# Side-chain edits in a minibinder against an alginate lyase domain-containing protein

The target is an alginate lyase domain-containing protein from unclassified Ignavibacteria.

Target sequence: MFLDRSNEAKSYLESVSKKRIDLQIKEDGKQLEELKRTKAMSYTLFNLKAYFKLSVLADKVGLDLWNYNGKNGGSIRKALDYFLPFVQDSTKWEYQQIESFKNDDVYPLLVIAKKKYDEKTYGDWIRKIFPDNIKISIQNFL

Starting binder sequence: MDSEELREFREEEAPERKEFSREFKKFMEDDPDGLSDDTKELVKIVFKAFRAVKALAEELEEEAQ

Structure prediction before any mutation:
């Protein structure tokens, strides 16, 4: 036997996905081509969202991209980890961002990272970037 | 994929693919610099991944008949 269409799809996705990680993400987690943009924070986040979506889909065909270490020392985890300190404190961002950065879409990435990488590490990031708001109505209590 | 995962994927695939497509389109419309080749290639692969998983789900359904 007997390659079927799912085995061909997995093999193809593995090749092209690993090549993207090899080319796009450097050892320190930087995605250099996105850092050149005038909205570099927004483009860094968009590419991370795309990598996370790709990795969730790859899981369904038995391909683990979460733990792949690229030929240039980069990984999806490193790209996330590079970015998170600047989401927490954007005054430290060293590149361009010509519009307000909105961090809403970072939250779902951290929820996934808790499951795929490390619950404590990314739970701590959630608490730092998205602290709980306790909304207790004093009027309703009285 | 087991039968429950297959069902969930079939219900979620189109909405999620359309959502991702809307996000990409917004970047194209709002992008003063043009998209990098890296972004373009990664987005193509995401859409190919959607198609690949859909084809697998269809194949598993055919085998179950």
């Amino acid at each position: 036997m007997f390659l079927d269409r799912s085995n061909e799809a997995k093999s193809y996705l593995e090749s092209v996905s690993k090549k993207r990680i090899d080319l796009q993400i450097k050892e320190d987690g930087k995605q250099l081509e996105e850092l050149k943009r005038t909205k570099a924070m927004s483009y860094t986040l968009f590419n991370l969202k795309a990598y996370f979506k790709l990795s969730v889909l790859a899981d369904k065909v038995g391909l683990d991209l979460w733990n792949y270490n690229g030929k240039n020392g980069g990984s999806i985890r490193k790209a996330l980890d590079y970015f998170l300190p600047f989401v927490q404190d954007s005054t430290k961002w060293e590149y361009q961002q010509i519009e307000s950065f909105k961090n809403d879409d970072v939250y779902p990435l951290l929820v996934i990272a808790k499951k795929k990488y490390d619950e404590k590490t990314y739970g701590d990031w959630i608490r730092k970037i998205f602290p709980d708001n306790i909304k207790i109505s004093i009027q309703n209590f009285l | 994929m087991d039968s429950e995962e297959l069902r969930e994927f079939r219900e979620e695939e189109a909405p999620e693919r359309k959502e991702f497509s809307r996000e990409f389109k917004k970047f194209m419309e709002d992008d003063p610099d043009g998209l990098s080749d890296d972004t373009k290639e990664l987005v193509k692969i995401v859409f190919k991944a959607f198609r690949a998983v859909k084809a697998l789900a269809e194949e598993l359904e055919e085998e179950a008949q």

Every structure and every statement about binding here comes from prediction, not measurement.

## The binder's loop and flanking helices

Asp33Glu, in the loop joining the binder's two helices, leaves predicted affinity about the same. Both side chains hydrogen-bond to target Thr38, and the longer glutamate adds a salt bridge and a backbone hydrogen bond to target Arg37. Competition from water may limit their value. The starting design remains the template, the best design so far, on which each variant is built and against which it is judged.

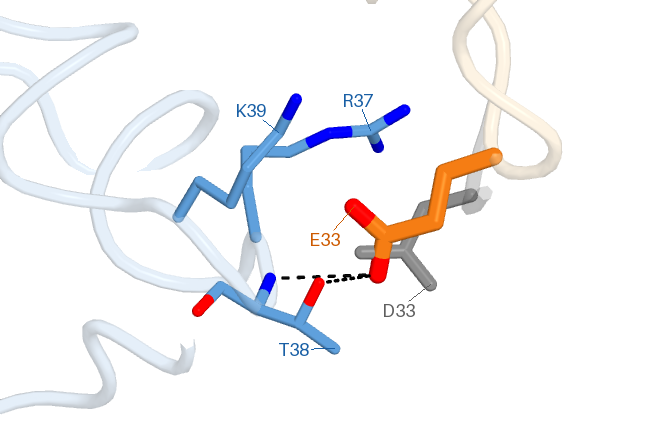
Asp33Glu, with the old side chain in gray, the new one in orange, and target Arg37, Thr38 and Lys39 in blue. Dashes in these pictures mark polar contacts in a single prediction; some don't hold up in repeat predictions, and the text doesn't count them.

Phe27Arg, late in helix 1, increases predicted affinity. Phenylalanine lies against target Ser42, Tyr43 and Phe46, whereas arginine keeps the Tyr43 contact and forms a salt bridge with target Glu99. Further along the helix, binder Glu8 pairs with target Lys60, binder Phe9 shifts to target Leu57, and binder Glu13 meets target Val56. The gain could therefore reflect these wider adjustments as much as the arginine's own contacts. This variant becomes the template.

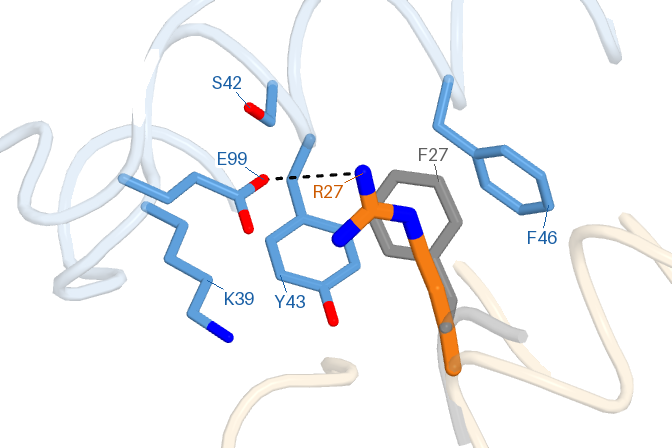
Phe27Arg with target Lys39, Ser42, Tyr43, Phe46 and Glu99.

With Thr39Leu, early in helix 2, predicted affinity is essentially unchanged. Threonine hydrogen-bonds to target Glu34 and Asn47, while leucine, which lacks a hydroxyl, rests against target Tyr43, Phe46 and Asn47. Added nonpolar contact plausibly offsets the lost bonds, and the template keeps threonine.

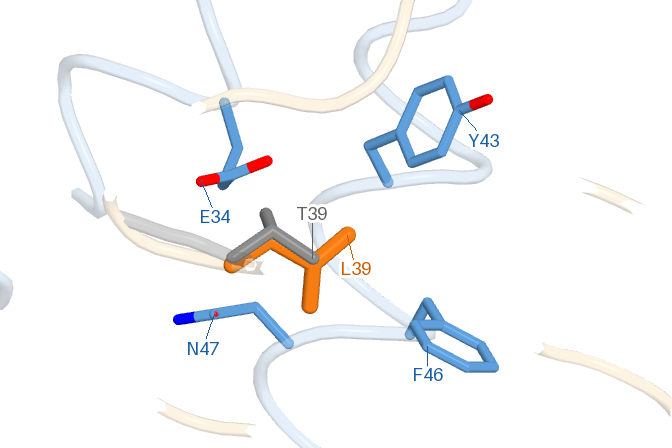
Thr39Leu among target Glu34, Tyr43, Phe46 and Asn47.

## Along the helical faces

Glu13Gln in helix 1 and Lys40Arg in helix 2 together give a comparable predicted binder. Glutamine only grazes target Val56, which the glutamate contacts, and neither residue at binder position 40 engages the target consistently. Neither edit is kept.

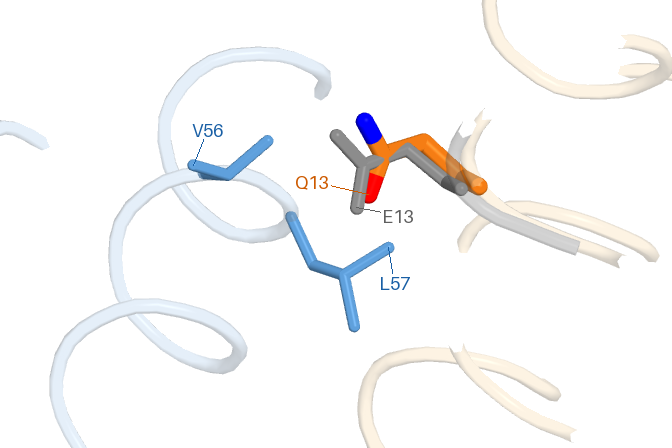
Glu13Gln beside target Val56 and Leu57.

Arg17Ile in helix 1 and Gly34Pro in the loop together give a better predicted binder. Arg17 has no lasting target contact, but isoleucine settles against target Lys53 and Leu57. A branched hydrocarbon should suit the leucine and the lysine's aliphatic stem better than another positive charge does. Proline, like glycine, only brushes target Arg37 and Tyr43, though it may stiffen the loop. Elsewhere, binder Glu13 gains a salt bridge with target Lys60, and binder Arg27 loses its bridge to target Glu99. The effects of the two edits cannot be separated, and both enter the template.

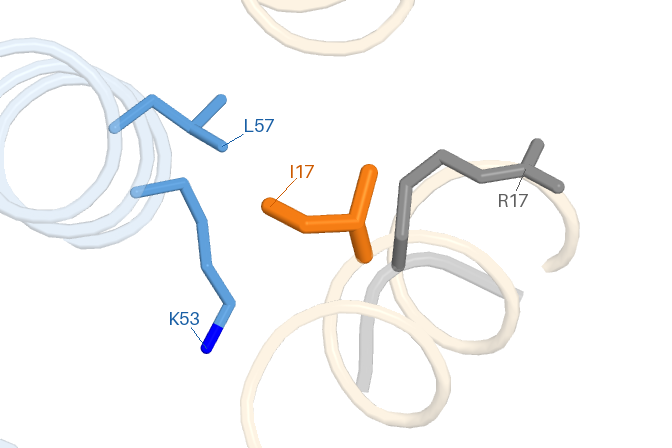
Arg17Ile beside target Lys53 and Leu57.

Ala52Met, in helix 2, makes little difference to predicted affinity. Alanine scarcely reaches target Ala9, whereas methionine spreads across target Ala9, Tyr12 and Leu13. Binder Lys48 loses its hydrogen bond to that tyrosine, however, which may cancel the benefit. Alanine stays.

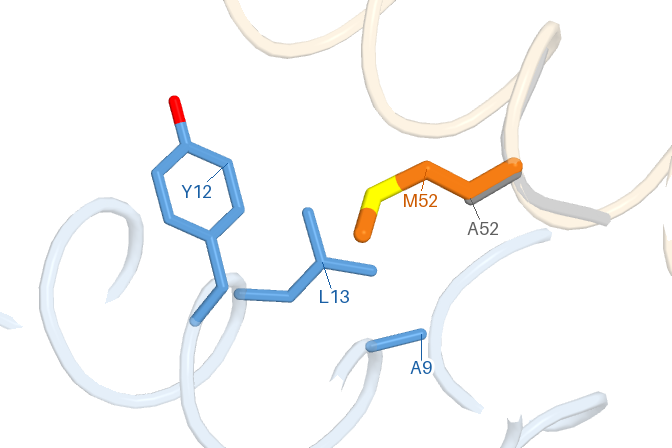
Ala52Met with target Ala9, Tyr12 and Leu13.

## The loop and the patch around target Lys60

Combining Glu13Gln with Asp33Glu leaves predicted affinity level. The neutral glutamine still touches target Val56 but gives up the salt bridge to target Lys60. In the loop, glutamate reproduces aspartate's contacts with target Arg37, Thr38 and Tyr43, suggesting that either length fits. The template is retained.

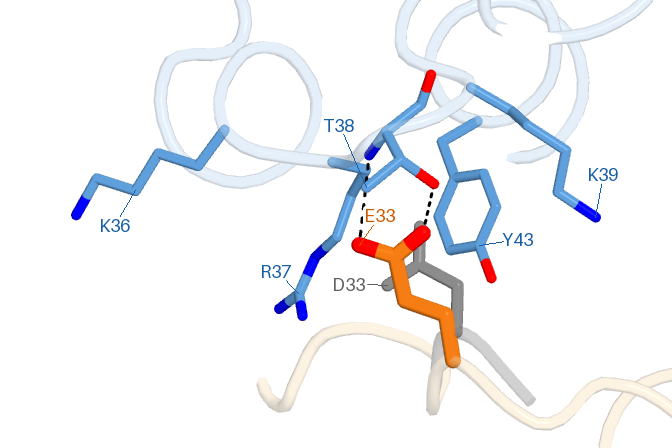
Asp33Glu with target Lys36, Arg37, Thr38, Lys39 and Tyr43.

A variant carrying Leu35Pro in the loop and Val53Leu in helix 2 is neither a better nor a poorer predicted binder. Proline keeps contact with target Tyr43 but not Phe46, and leucine meets the same target residues as valine, Leu57 and Lys60. A new salt bridge between binder Asp33 and target Arg37 may help balance the lost packing. Both edits are set aside.

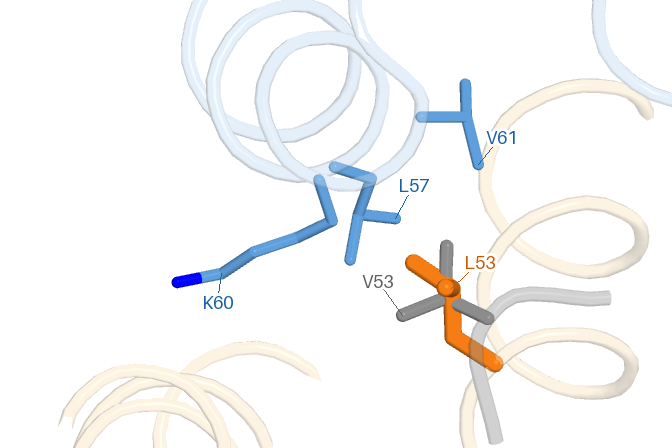
Val53Leu near target Leu57, Lys60 and Val61.

When Asp33Glu accompanies Val53Leu, predicted affinity again holds steady. The loop keeps its hydrogen bonds, and binder position 53 keeps its partners. Binder Val46 and Phe50 lose touch with target Ala50 and Leu57, respectively, at no evident cost. The template does not change.

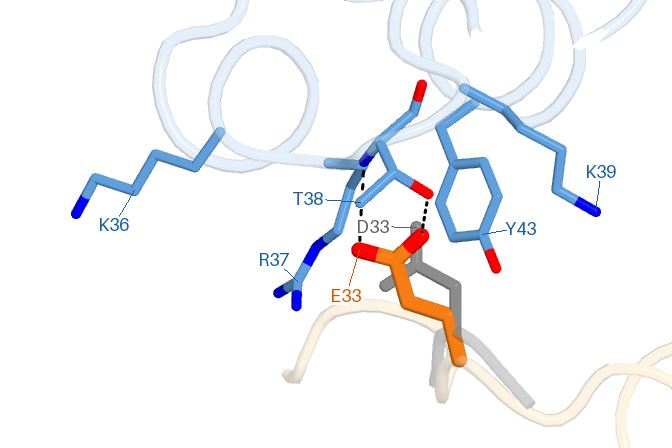
Asp33Glu alongside target Lys36 through Lys39 and Tyr43.

Val53Phe and Leu56Thr, both in helix 2, decrease predicted affinity. Phenylalanine retains the contact with target Lys60 but not Leu57, and the shorter, polar threonine loses leucine's packing against target Phe2, Arg5 and Ser6. Binder Met1 and Glu8 also disengage from target Lys60, as does binder Phe9 from target Leu57. The ring may be too bulky, the threonine may cover too little surface, or both. The pair is not carried forward.

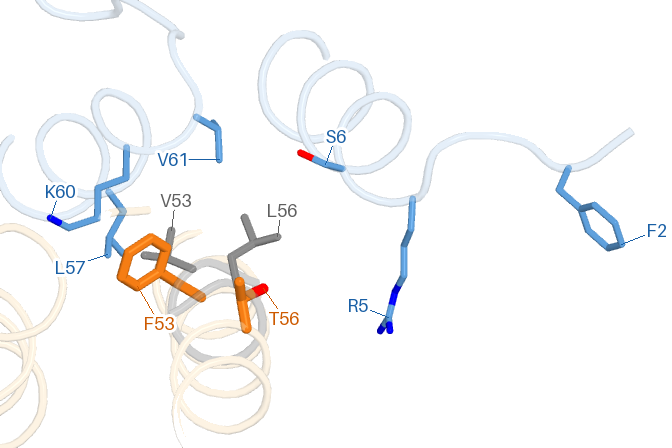
Val53Phe and Leu56Thr with target Phe2, Arg5, Ser6, Leu57, Lys60 and Val61.

## Helix 1 and its neighbours

Phe9Leu with Phe20Pro, both in helix 1, yields a far poorer predicted binder. Binder Phe20 nestles among target Phe46, Lys49, Ala50 and Lys53, whereas proline makes only a glancing contact with target Leu142. Binder position 9 trades target Leu57 for Lys60, and binder Glu8 loses its salt bridge. Binder Phe24 picks up target Ala50 and Lys53, which suggests a shifted pose. Proline removes a broad aromatic surface and cannot donate a helical backbone hydrogen bond, so it could well contribute, but neither edit is tested alone. Both are discarded.

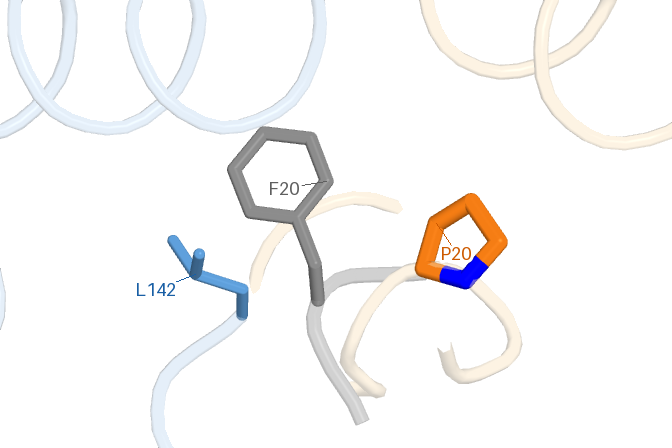
Phe20Pro, with the old binder laid onto the new pose and target Leu142 drawn.

Lys25Asp, in helix 1, has no appreciable effect on predicted affinity. Neither side chain makes a persistent target contact, which probably explains why the charge reversal is tolerated. The template keeps lysine.

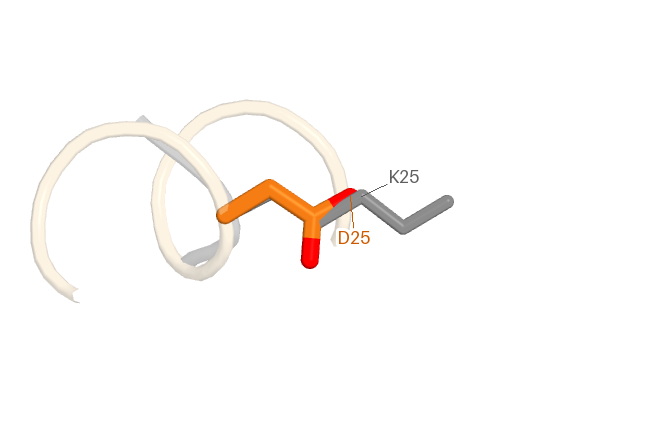
Lys25Asp, with no target residue close enough to be drawn.

Asp33Glu alone, now on the current template, gives a similar predicted binder. Contacts with target Arg37, Thr38 and Tyr43 are preserved, so the extra methylene appears to add little. Aspartate stays.

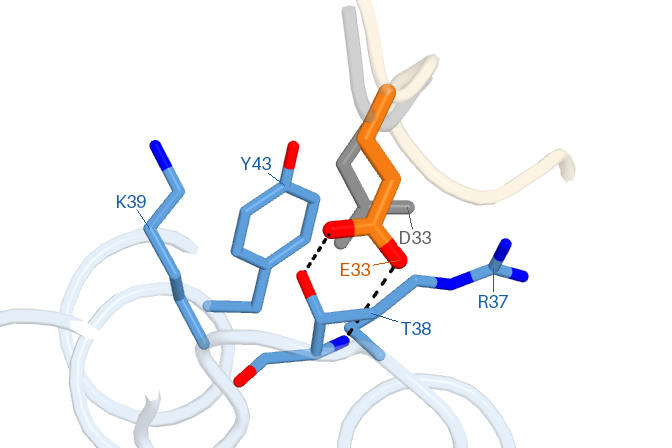
Asp33Glu with target Arg37, Thr38, Lys39 and Tyr43.

With Glu13Gln alone, predicted affinity barely moves. Contact with target Val56 survives and the salt bridge to target Lys60 disappears, implying that this bridge contributes little. The edit is not adopted.

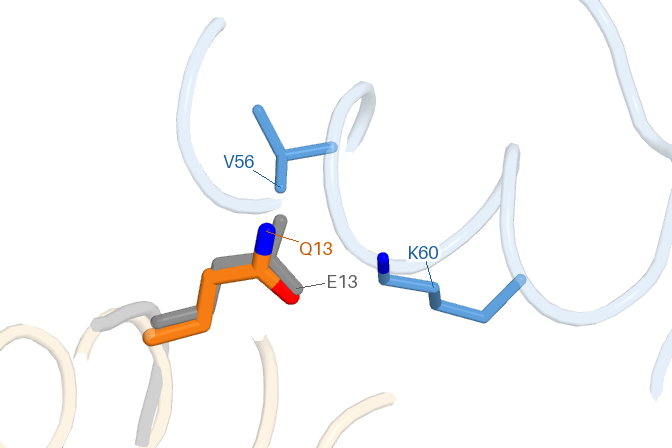
Glu13Gln beside target Val56 and Lys60.

Glu23Gln in helix 1 and Phe50Pro in helix 2 make a poorer predicted binder. Glutamine removes a like-charge pairing with target Asp105, but it also reduces the salt bridge with target Lys49 to a hydrogen bond and loses contact with target Phe46. Proline still touches target Leu57, yet nearby binder Val46 leaves target Leu54 and binder Lys48 loses its bond to target Tyr12. A distorted helix 2, the lost charge pair, or both could be responsible. Neither edit is kept.

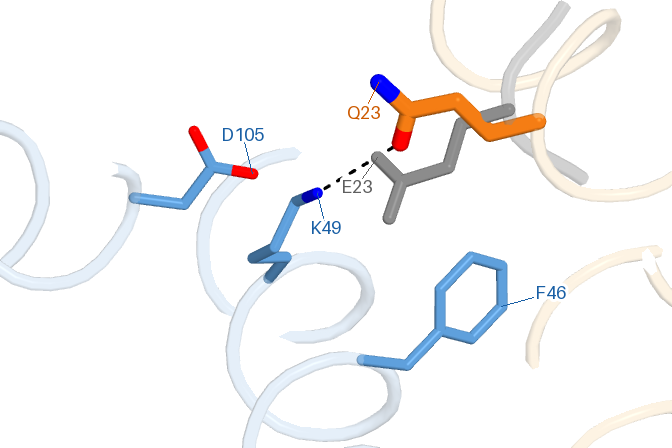
Glu23Gln with target Phe46, Lys49 and Asp105.

Glu16Asp and Arg27Ala, both in helix 1, leave predicted affinity about where it is. Aspartate forms a salt bridge with target Lys53, which glutamate only skims, while alanine gives up arginine's packing against target Tyr43 and Phe46 and its like-charge approach to target Lys39. Either the gains and losses balance or Arg27 matters little in this template, which stays as it is.

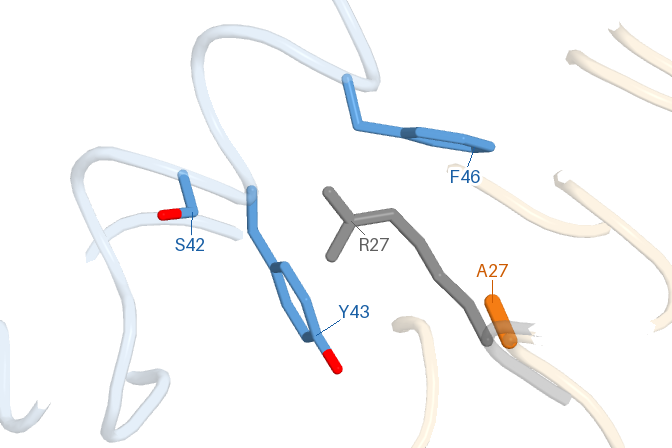
Arg27Ala with target Ser42, Tyr43 and Phe46.

## The interface as a whole

The best design carries Arg17Ile, Phe27Arg and Gly34Pro. It is a better predicted binder than the starting design, and its interface is modelled with confidence.

Final binder sequence: MDSEELREFREEEAPEIKEFSREFKKRMEDDPDPLSDDTKELVKIVFKAFRAVKALAEELEEEAQ

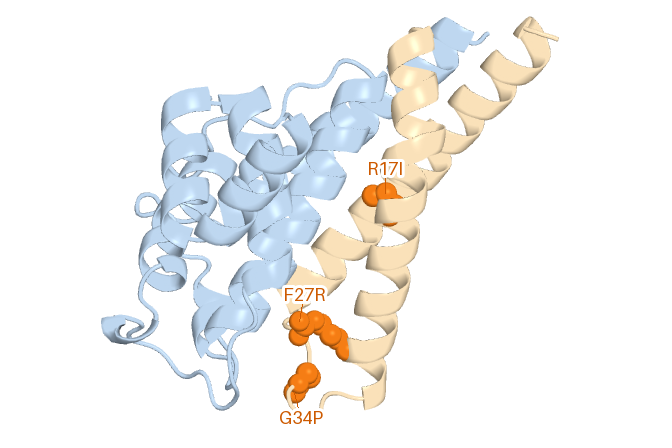
The final complex, with the target in pale blue, the binder in pale orange, and side chains that differ from the start as orange spheres.

The predictions favor two intact helices that lay nonpolar side chains along the target's helical surface. On helix 1, aromatic Phe20 covers the patch around target Phe46 and Ala50, while Phe9 and Ile17 meet target Leu57. Ile17 raises predicted affinity in combination with Pro34 but is not tested alone. On helix 2, position 53 accepts valine or leucine, and Leu56 reaches the target's N-terminal helix. Binder Leu42, Ile45, Val46 and Ala49 extend this nonpolar face, although no edit tests them.

Polar positions appear more forgiving. Binder position 33 takes either acid, position 13 takes glutamate or glutamine, and an extra salt bridge does not reliably increase predicted affinity. Arginine is favored over phenylalanine at position 27 without appearing essential, and glutamate opposite target Lys49 is the safer choice at position 23.

On the evidence of paired edits, the predictions disfavor proline within the helices, at positions 20 and 50, though they tolerate it in the loop at 34 and 35. They also disfavor a bulky ring at position 53 combined with a small polar residue at 56.